Q: The target is YecH, an uncharacterized protein from Escherichia coli. Its sequence is: MDSIHGHEVLNMMIESGEQYTHASLEAAIKARFGEQARFHTCSAEGMTAGELVAFLAAKGKFIPSKDGFSTDQSKICRH

The starting design is a 75-residue minibinder: SRLRELERHDRFLQRLIRRVLRTGRPVAAQLAMAARFPGFSDAEVILYLERQIRRASSPDVRRVLRRFVRFYREP

The predicted pose of the binder on its target:
Amino acid sequence: MDSIHGHEVLNMMIESGEQYTHASLEAAIKARFGEQARFHTCSAEGMTAGELVAFLAAKGKFIPSKDGFSTDQSKICRH
Amino acid sequence: SRLRELERHDRFLQRLIRRVLRTGRPVAAQLAMAARFPGFSDAEVILYLERQIRRASSPDVRRVLRRFVRFYREP
Repeated sequence: MDSIHGHEVLNMMIESGEQYTHASLEAAIKARFGEQARFHTCSAEGMTAGELVAFLAAKGKFIPSKDGFSTDQSKICRH
Repeated sequence: SRLRELERHDRFLQRLIRRVLRTGRPVAAQLAMAARFPGFSDAEVILYLERQIRRASSPDVRRVLRRFVRFYREP
């Protein structure tokens, strides 16, 4: 099963326009990509959905708001 | 110096390296580092890690440290 790049999750968030919590984002990722999907970025591979959410948060990819967090195009790697 | 402040965490860094060598998975160690060094910029941590790479004698340890540098350099 091919690994999914973390950018695809950021794109999902942008497309939905929703505000997320850690739990609701993890659930949305599993619903979109599968319960057993694995994720990677440039520096890490083999992540579960929950690990990916923690990773993206640690990299500052989420924009906090009153109702949770979102992201935008500026957080997606331009290289 | 900021480097000397970071060097106070050498034992913590060694524990993280050993964890990655044991498990083969860097993500938990990368997240633990991000949580431990909140008062330092990414550039400061990269300089510290690069110094640790230069001092390491084990190729496996250097490989783990390079994974940590990549975490901080990932945009």

Where on the target does it sit?

A: It covers the target's strand and loop residues from Thr41 to Met47, a helical surface including Glu51, Ala54, Phe55 and Lys59, and the loop residue Lys61. All structures and effects of swaps here are inferred from computational predictions, not measured.

Q: Might swapping the binder's Leu47 to Arg be expected to weaken binding?

A: No, predicted binding is similar. Neither side chain makes a lasting target contact from this spot in the third helix, which may be why the charge is tolerated. The starting design remains the running best.

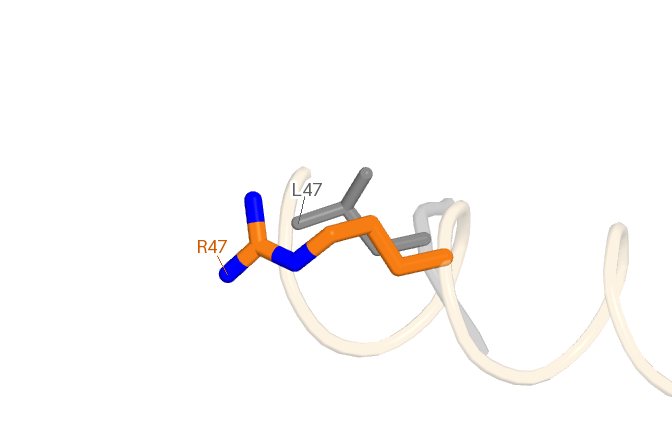
Binder Leu47 to Arg, with the old side chain gray and the new one orange; target residues, blue in other close-ups, are too distant to appear. Dashes in these pictures mark polar contacts in a single prediction; a bond that most other predictions lack is treated as absent in the text.

Q: Is the Val27 to Phe candidate a stronger binder?

A: No, it is predicted to be far weaker. Val27, in the second helix, rests against the target's Met47. Phe lies against target Glu51 instead, and the binder shifts, losing two hydrogen bonds to the target's Ser43 backbone and its Leu31 contact with target Ala54. The ring is probably too bulky here.

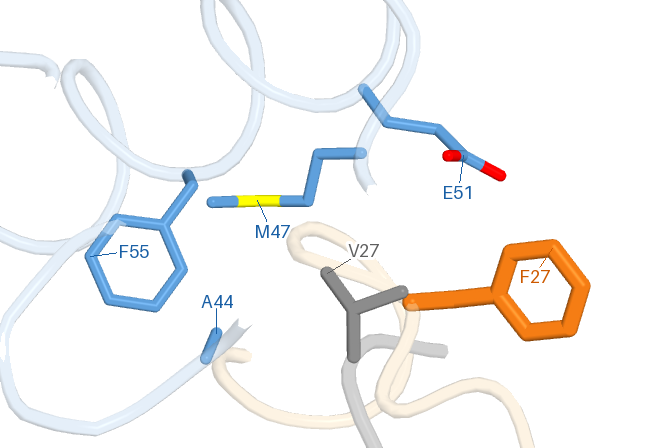
Val27 to Phe, with target Ala44, Met47, Glu51 and Phe55.

Q: What happens to affinity on changing Glu74 to Val?

A: Predicted affinity falls sharply. From the binder's tail, Glu74 hydrogen-bonds to target Thr41 and Ser43 and lies against Cys42, Phe55 and Lys59. Val touches Cys42 and Ser43 and keeps a backbone bond to Lys59, but its side chain cannot form hydrogen bonds, a likely cause of the drop. Three bonds elsewhere also disappear.

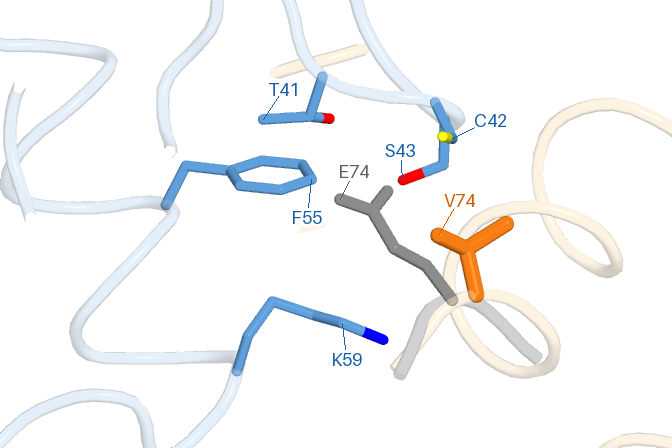
Glu74 to Val, with target Thr41, Cys42, Ser43, Phe55 and Lys59.

Q: Good or bad for binding: Gln30 to Ser with Phe71 to Met?

A: Bad, by prediction. Ser loses Gln30's hydrogen bond to the target's Ser43 backbone. Phe71, in the fourth helix, presses on target Phe55 and Lys59, whereas Met lies against Ser43, Ala44 and Phe55. The binder's Arg67 also loses its salt bridge to target Glu45. The cost cannot be assigned to either swap alone.

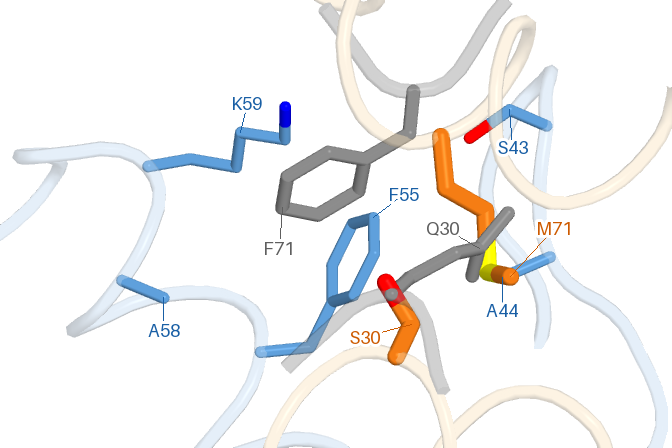
Gln30 to Ser and Phe71 to Met, with target Ser43, Ala44, Phe55, Ala58 and Lys59.

Q: Might Gln30 to Met with Val64 to Ile bind more poorly?

A: No, it is expected to bind better, and becomes the running best. Met30 gives up the glutamine's hydrogen bond and only grazes target Ser43 and Ala44, while binder position 64 has no stable contact before or after. The binder's Glu74 gains packing against Ser43, and its Arg67 loses a bond there. These contacts neither explain the gain nor single out one swap.

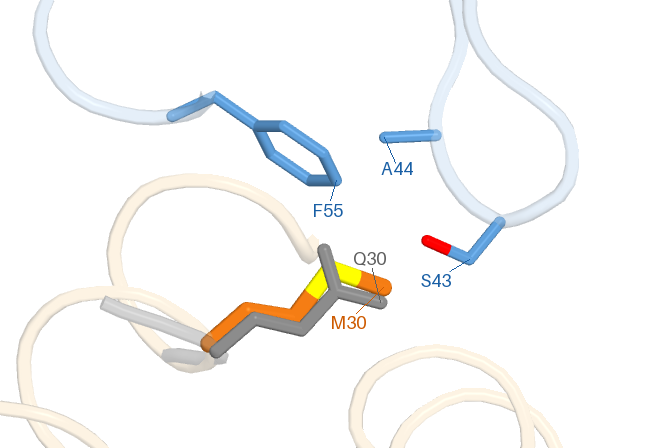
Gln30 to Met, with target Ser43, Ala44 and Phe55.

Q: Does adding Pro38 to Lys make a stronger binder?

A: Yes, stronger in the prediction, so it is carried forward. Neither residue engages the target from this binder loop. Replacing a rigid proline might let the loop settle differently, but that is conjecture.

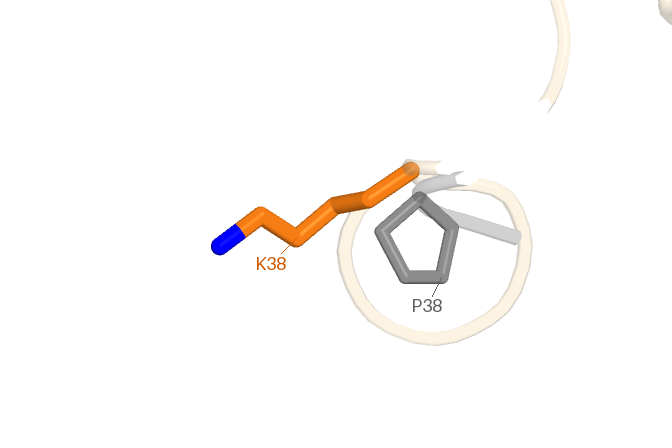
Pro38 to Lys, with no target residue near enough to draw.

Q: What happens to affinity with Arg25 to Tyr and Arg67 to Asn?

A: Computed affinity falls. In a binder loop, Arg25 forms a salt bridge with target Glu51 and a hydrogen bond to the Gly46 backbone. Tyr touches and hydrogen-bonds to Glu51 but has no charge, and Asn67 loses the bridge to target Glu45. Removing both charge pairs together may be the problem.

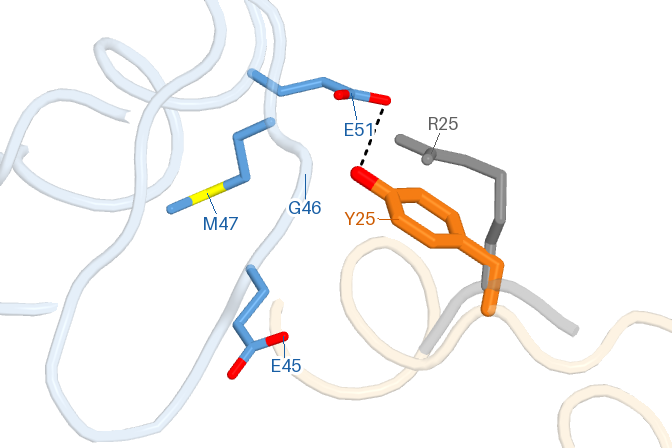
Arg25 to Tyr, with target Glu45, Gly46, Met47 and Glu51.

Q: Good or bad for binding: Glu74 to Thr?

A: Very bad, as modelled. Thr keeps a hydrogen bond to target Ser43 but loses those to Thr41 and the Ser43 backbone, along with packing against Phe55 and Lys59. Taken with Val, this suggests that a small polar group cannot replace glutamate's reach and carboxylate.

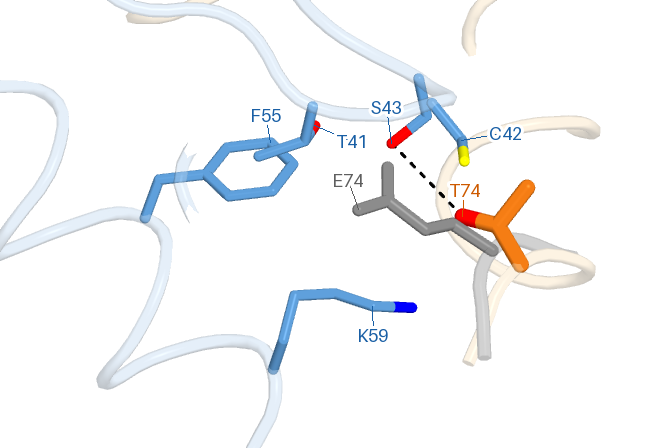
Glu74 to Thr, with target Thr41, Cys42, Ser43, Phe55 and Lys59.

Q: Might changing the binder's Ala43 to Arg weaken binding?

A: Yes, slightly poorer binding is expected. This third-helix position has no persistent target contact either way, so any effect is presumably indirect. Binder Arg25 loses its bond to target Gly46, and binder Leu31 its contact with target Phe55.

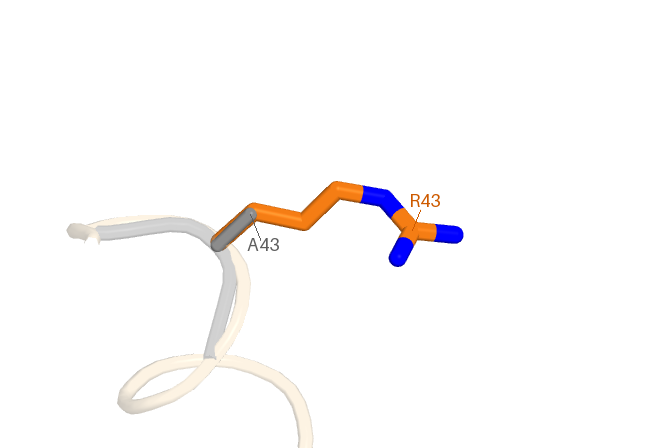
Ala43 to Arg, with no target residue in range.

Q: Is the Tyr72 to Trp candidate a stronger binder?

A: No, it is predicted to be weaker. Both rings merely brush target Lys59 from the fourth helix. Elsewhere, binder Arg25 loses its bond to target Gly46 and binder Pro75 meets target Arg78, but the cause of the decline is unclear.

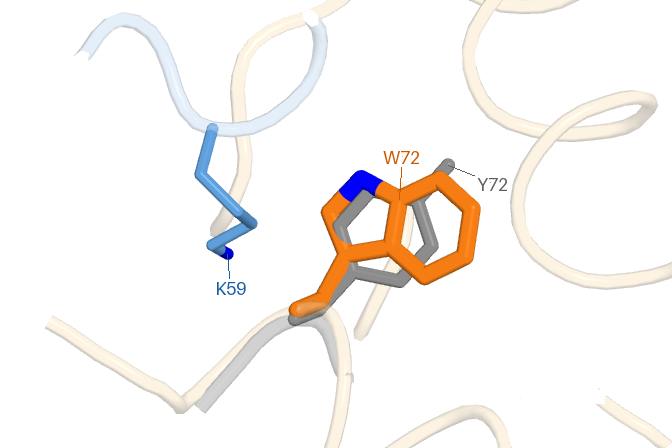
Tyr72 to Trp, with target Lys59.

Q: What happens to affinity when Phe40 to Tyr and Ala43 to Arg enter together?

A: Predicted affinity holds steady, and neither is kept. Binder position 40 lies in a loop and, like 43, has no regular target contact before or after. The binder's Glu74 loses its packing against target Ser43 at no evident cost.

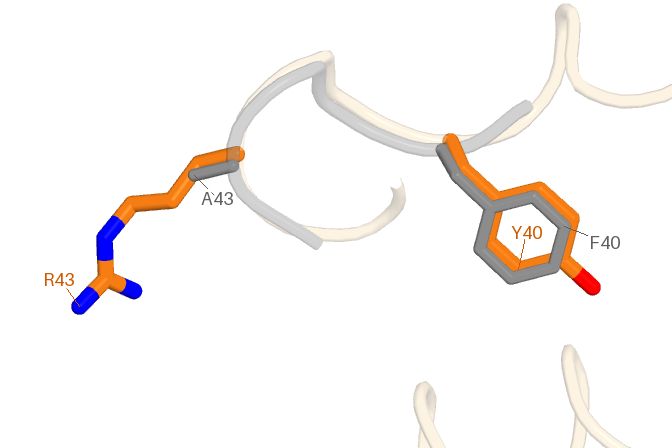
Phe40 to Tyr and Ala43 to Arg, with no target residue close enough to show.

Q: Good or bad for binding: Arg25 to Asn?

A: Neither, by prediction, so Arg stays. Asn hardly reaches target Glu51, giving up both the salt bridge and the bond to Gly46. Those contacts appear dispensable while the rest of the interface is intact.

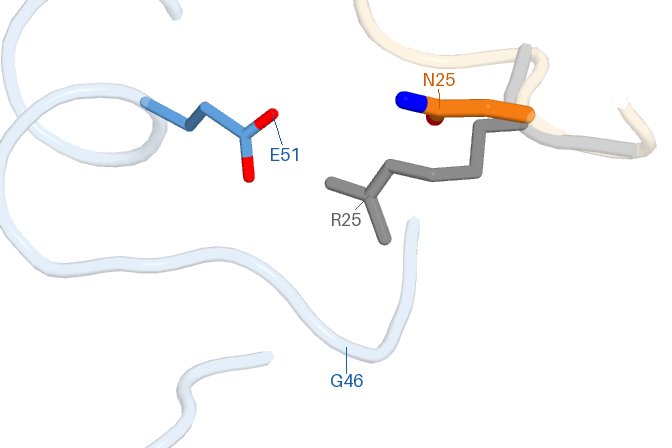
Arg25 to Asn, with target Gly46 and Glu51.

Q: Might the Ala29 to Gly candidate bind more poorly?

A: No, it is expected to bind better, and becomes the running best. Neither residue holds a target contact from this second-helix position, so contacts offer no explanation. Glycine usually destabilizes helices, though here it might allow a useful adjustment.

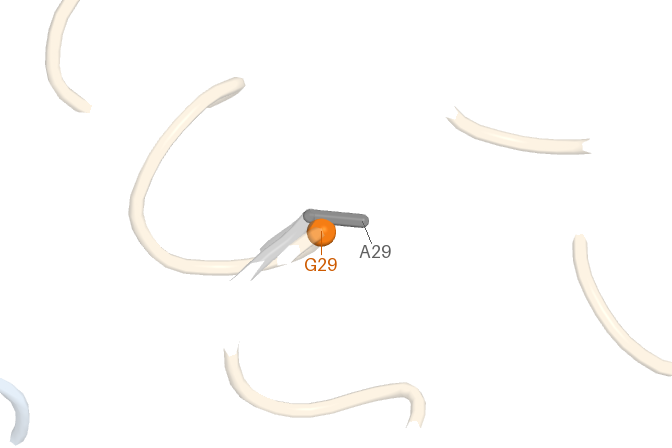
Ala29 to Gly, with no target residue near enough to appear.

Q: Is the Pro75 to Tyr candidate a stronger binder?

A: No, it is modelled as weaker. At the binder's end, both residues make a backbone hydrogen bond to target Lys61 and touch Cys77. Tyr also reaches His79, but among other shifts, binder Glu74 stops packing against target Lys59. Proline's rigidity may help position that neighbour.

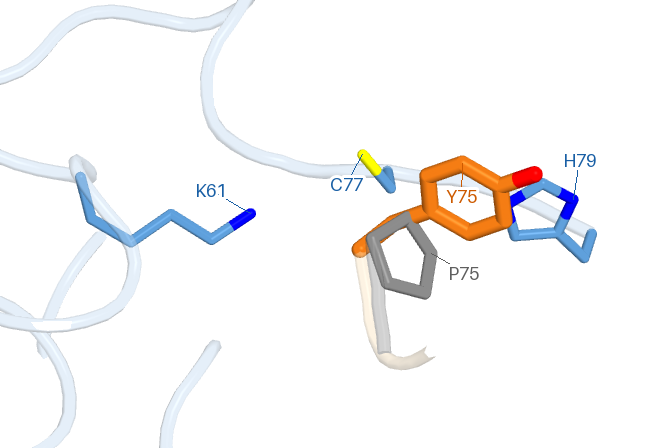
Pro75 to Tyr, with target Lys61, Cys77 and His79.

Q: What happens to affinity on changing Arg67 to Ala?

A: Computed affinity holds steady, and the running best is unchanged. In that design, Arg67 reaches from the fourth helix to pair with target Glu45 and again bonds to the Ser43 backbone. Ala does neither. Exposed salt bridges often contribute little because water competes for the charges, which may apply here.

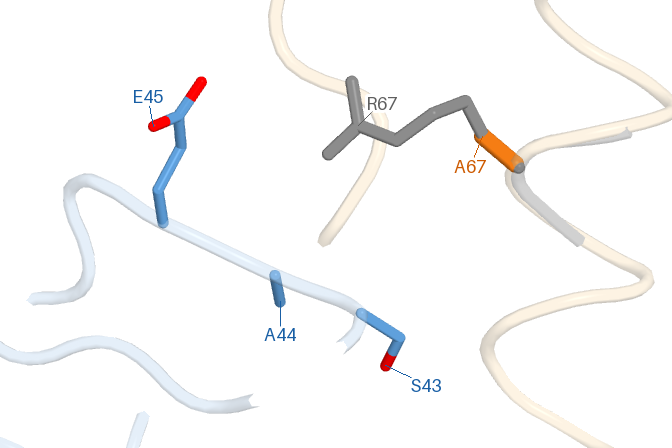
Arg67 to Ala, with target Ser43, Ala44 and Glu45.

Q: Which design is best overall?

A: The one combining Ala29 to Gly, Gln30 to Met, Pro38 to Lys and Val64 to Ile: SRLRELERHDRFLQRLIRRVLRTGRPVAGMLAMAARFKGFSDAEVILYLERQIRRASSPDVRRILRRFVRFYREP

It is predicted to bind far better than the start, with a confidently modelled interface. Of the four new residues, only Met30 settles against the target, at Ala44.

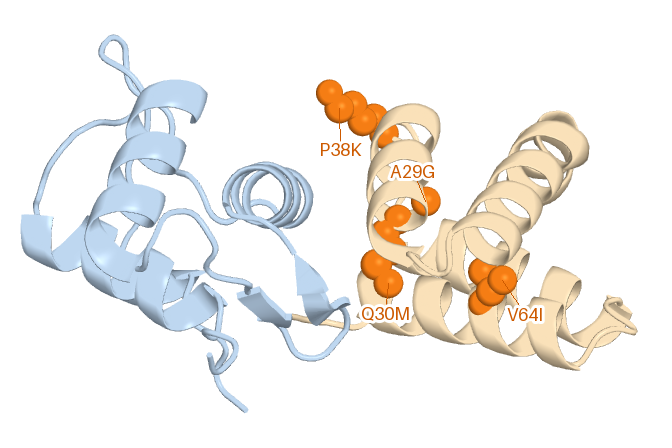
The final complex, with the target pale blue, the binder pale orange and side chains that differ from the start as orange spheres.

Q: What does this target want from a binder?

A: The predictions most clearly favor glutamate at binder position 74, bonding to target Thr41 and Ser43, and a compact hydrophobic residue at 27, against target Met47. The binder's nonpolar Leu31 and Phe71 cover target Phe55, though neither is swapped alone. Binder Arg25 and Arg67 each seem replaceable, but keeping at least one facing the target's glutamates looks safer.

They also favor keeping the binder's Tyr72 and Pro75 and adopting Gly29, Lys38 and the Met30 and Ile64 pair, so positions outside the interface deserve attention. They disfavor short, branched side chains at 74 and larger aromatic replacements at 27, 72 and 75, even when those add contacts.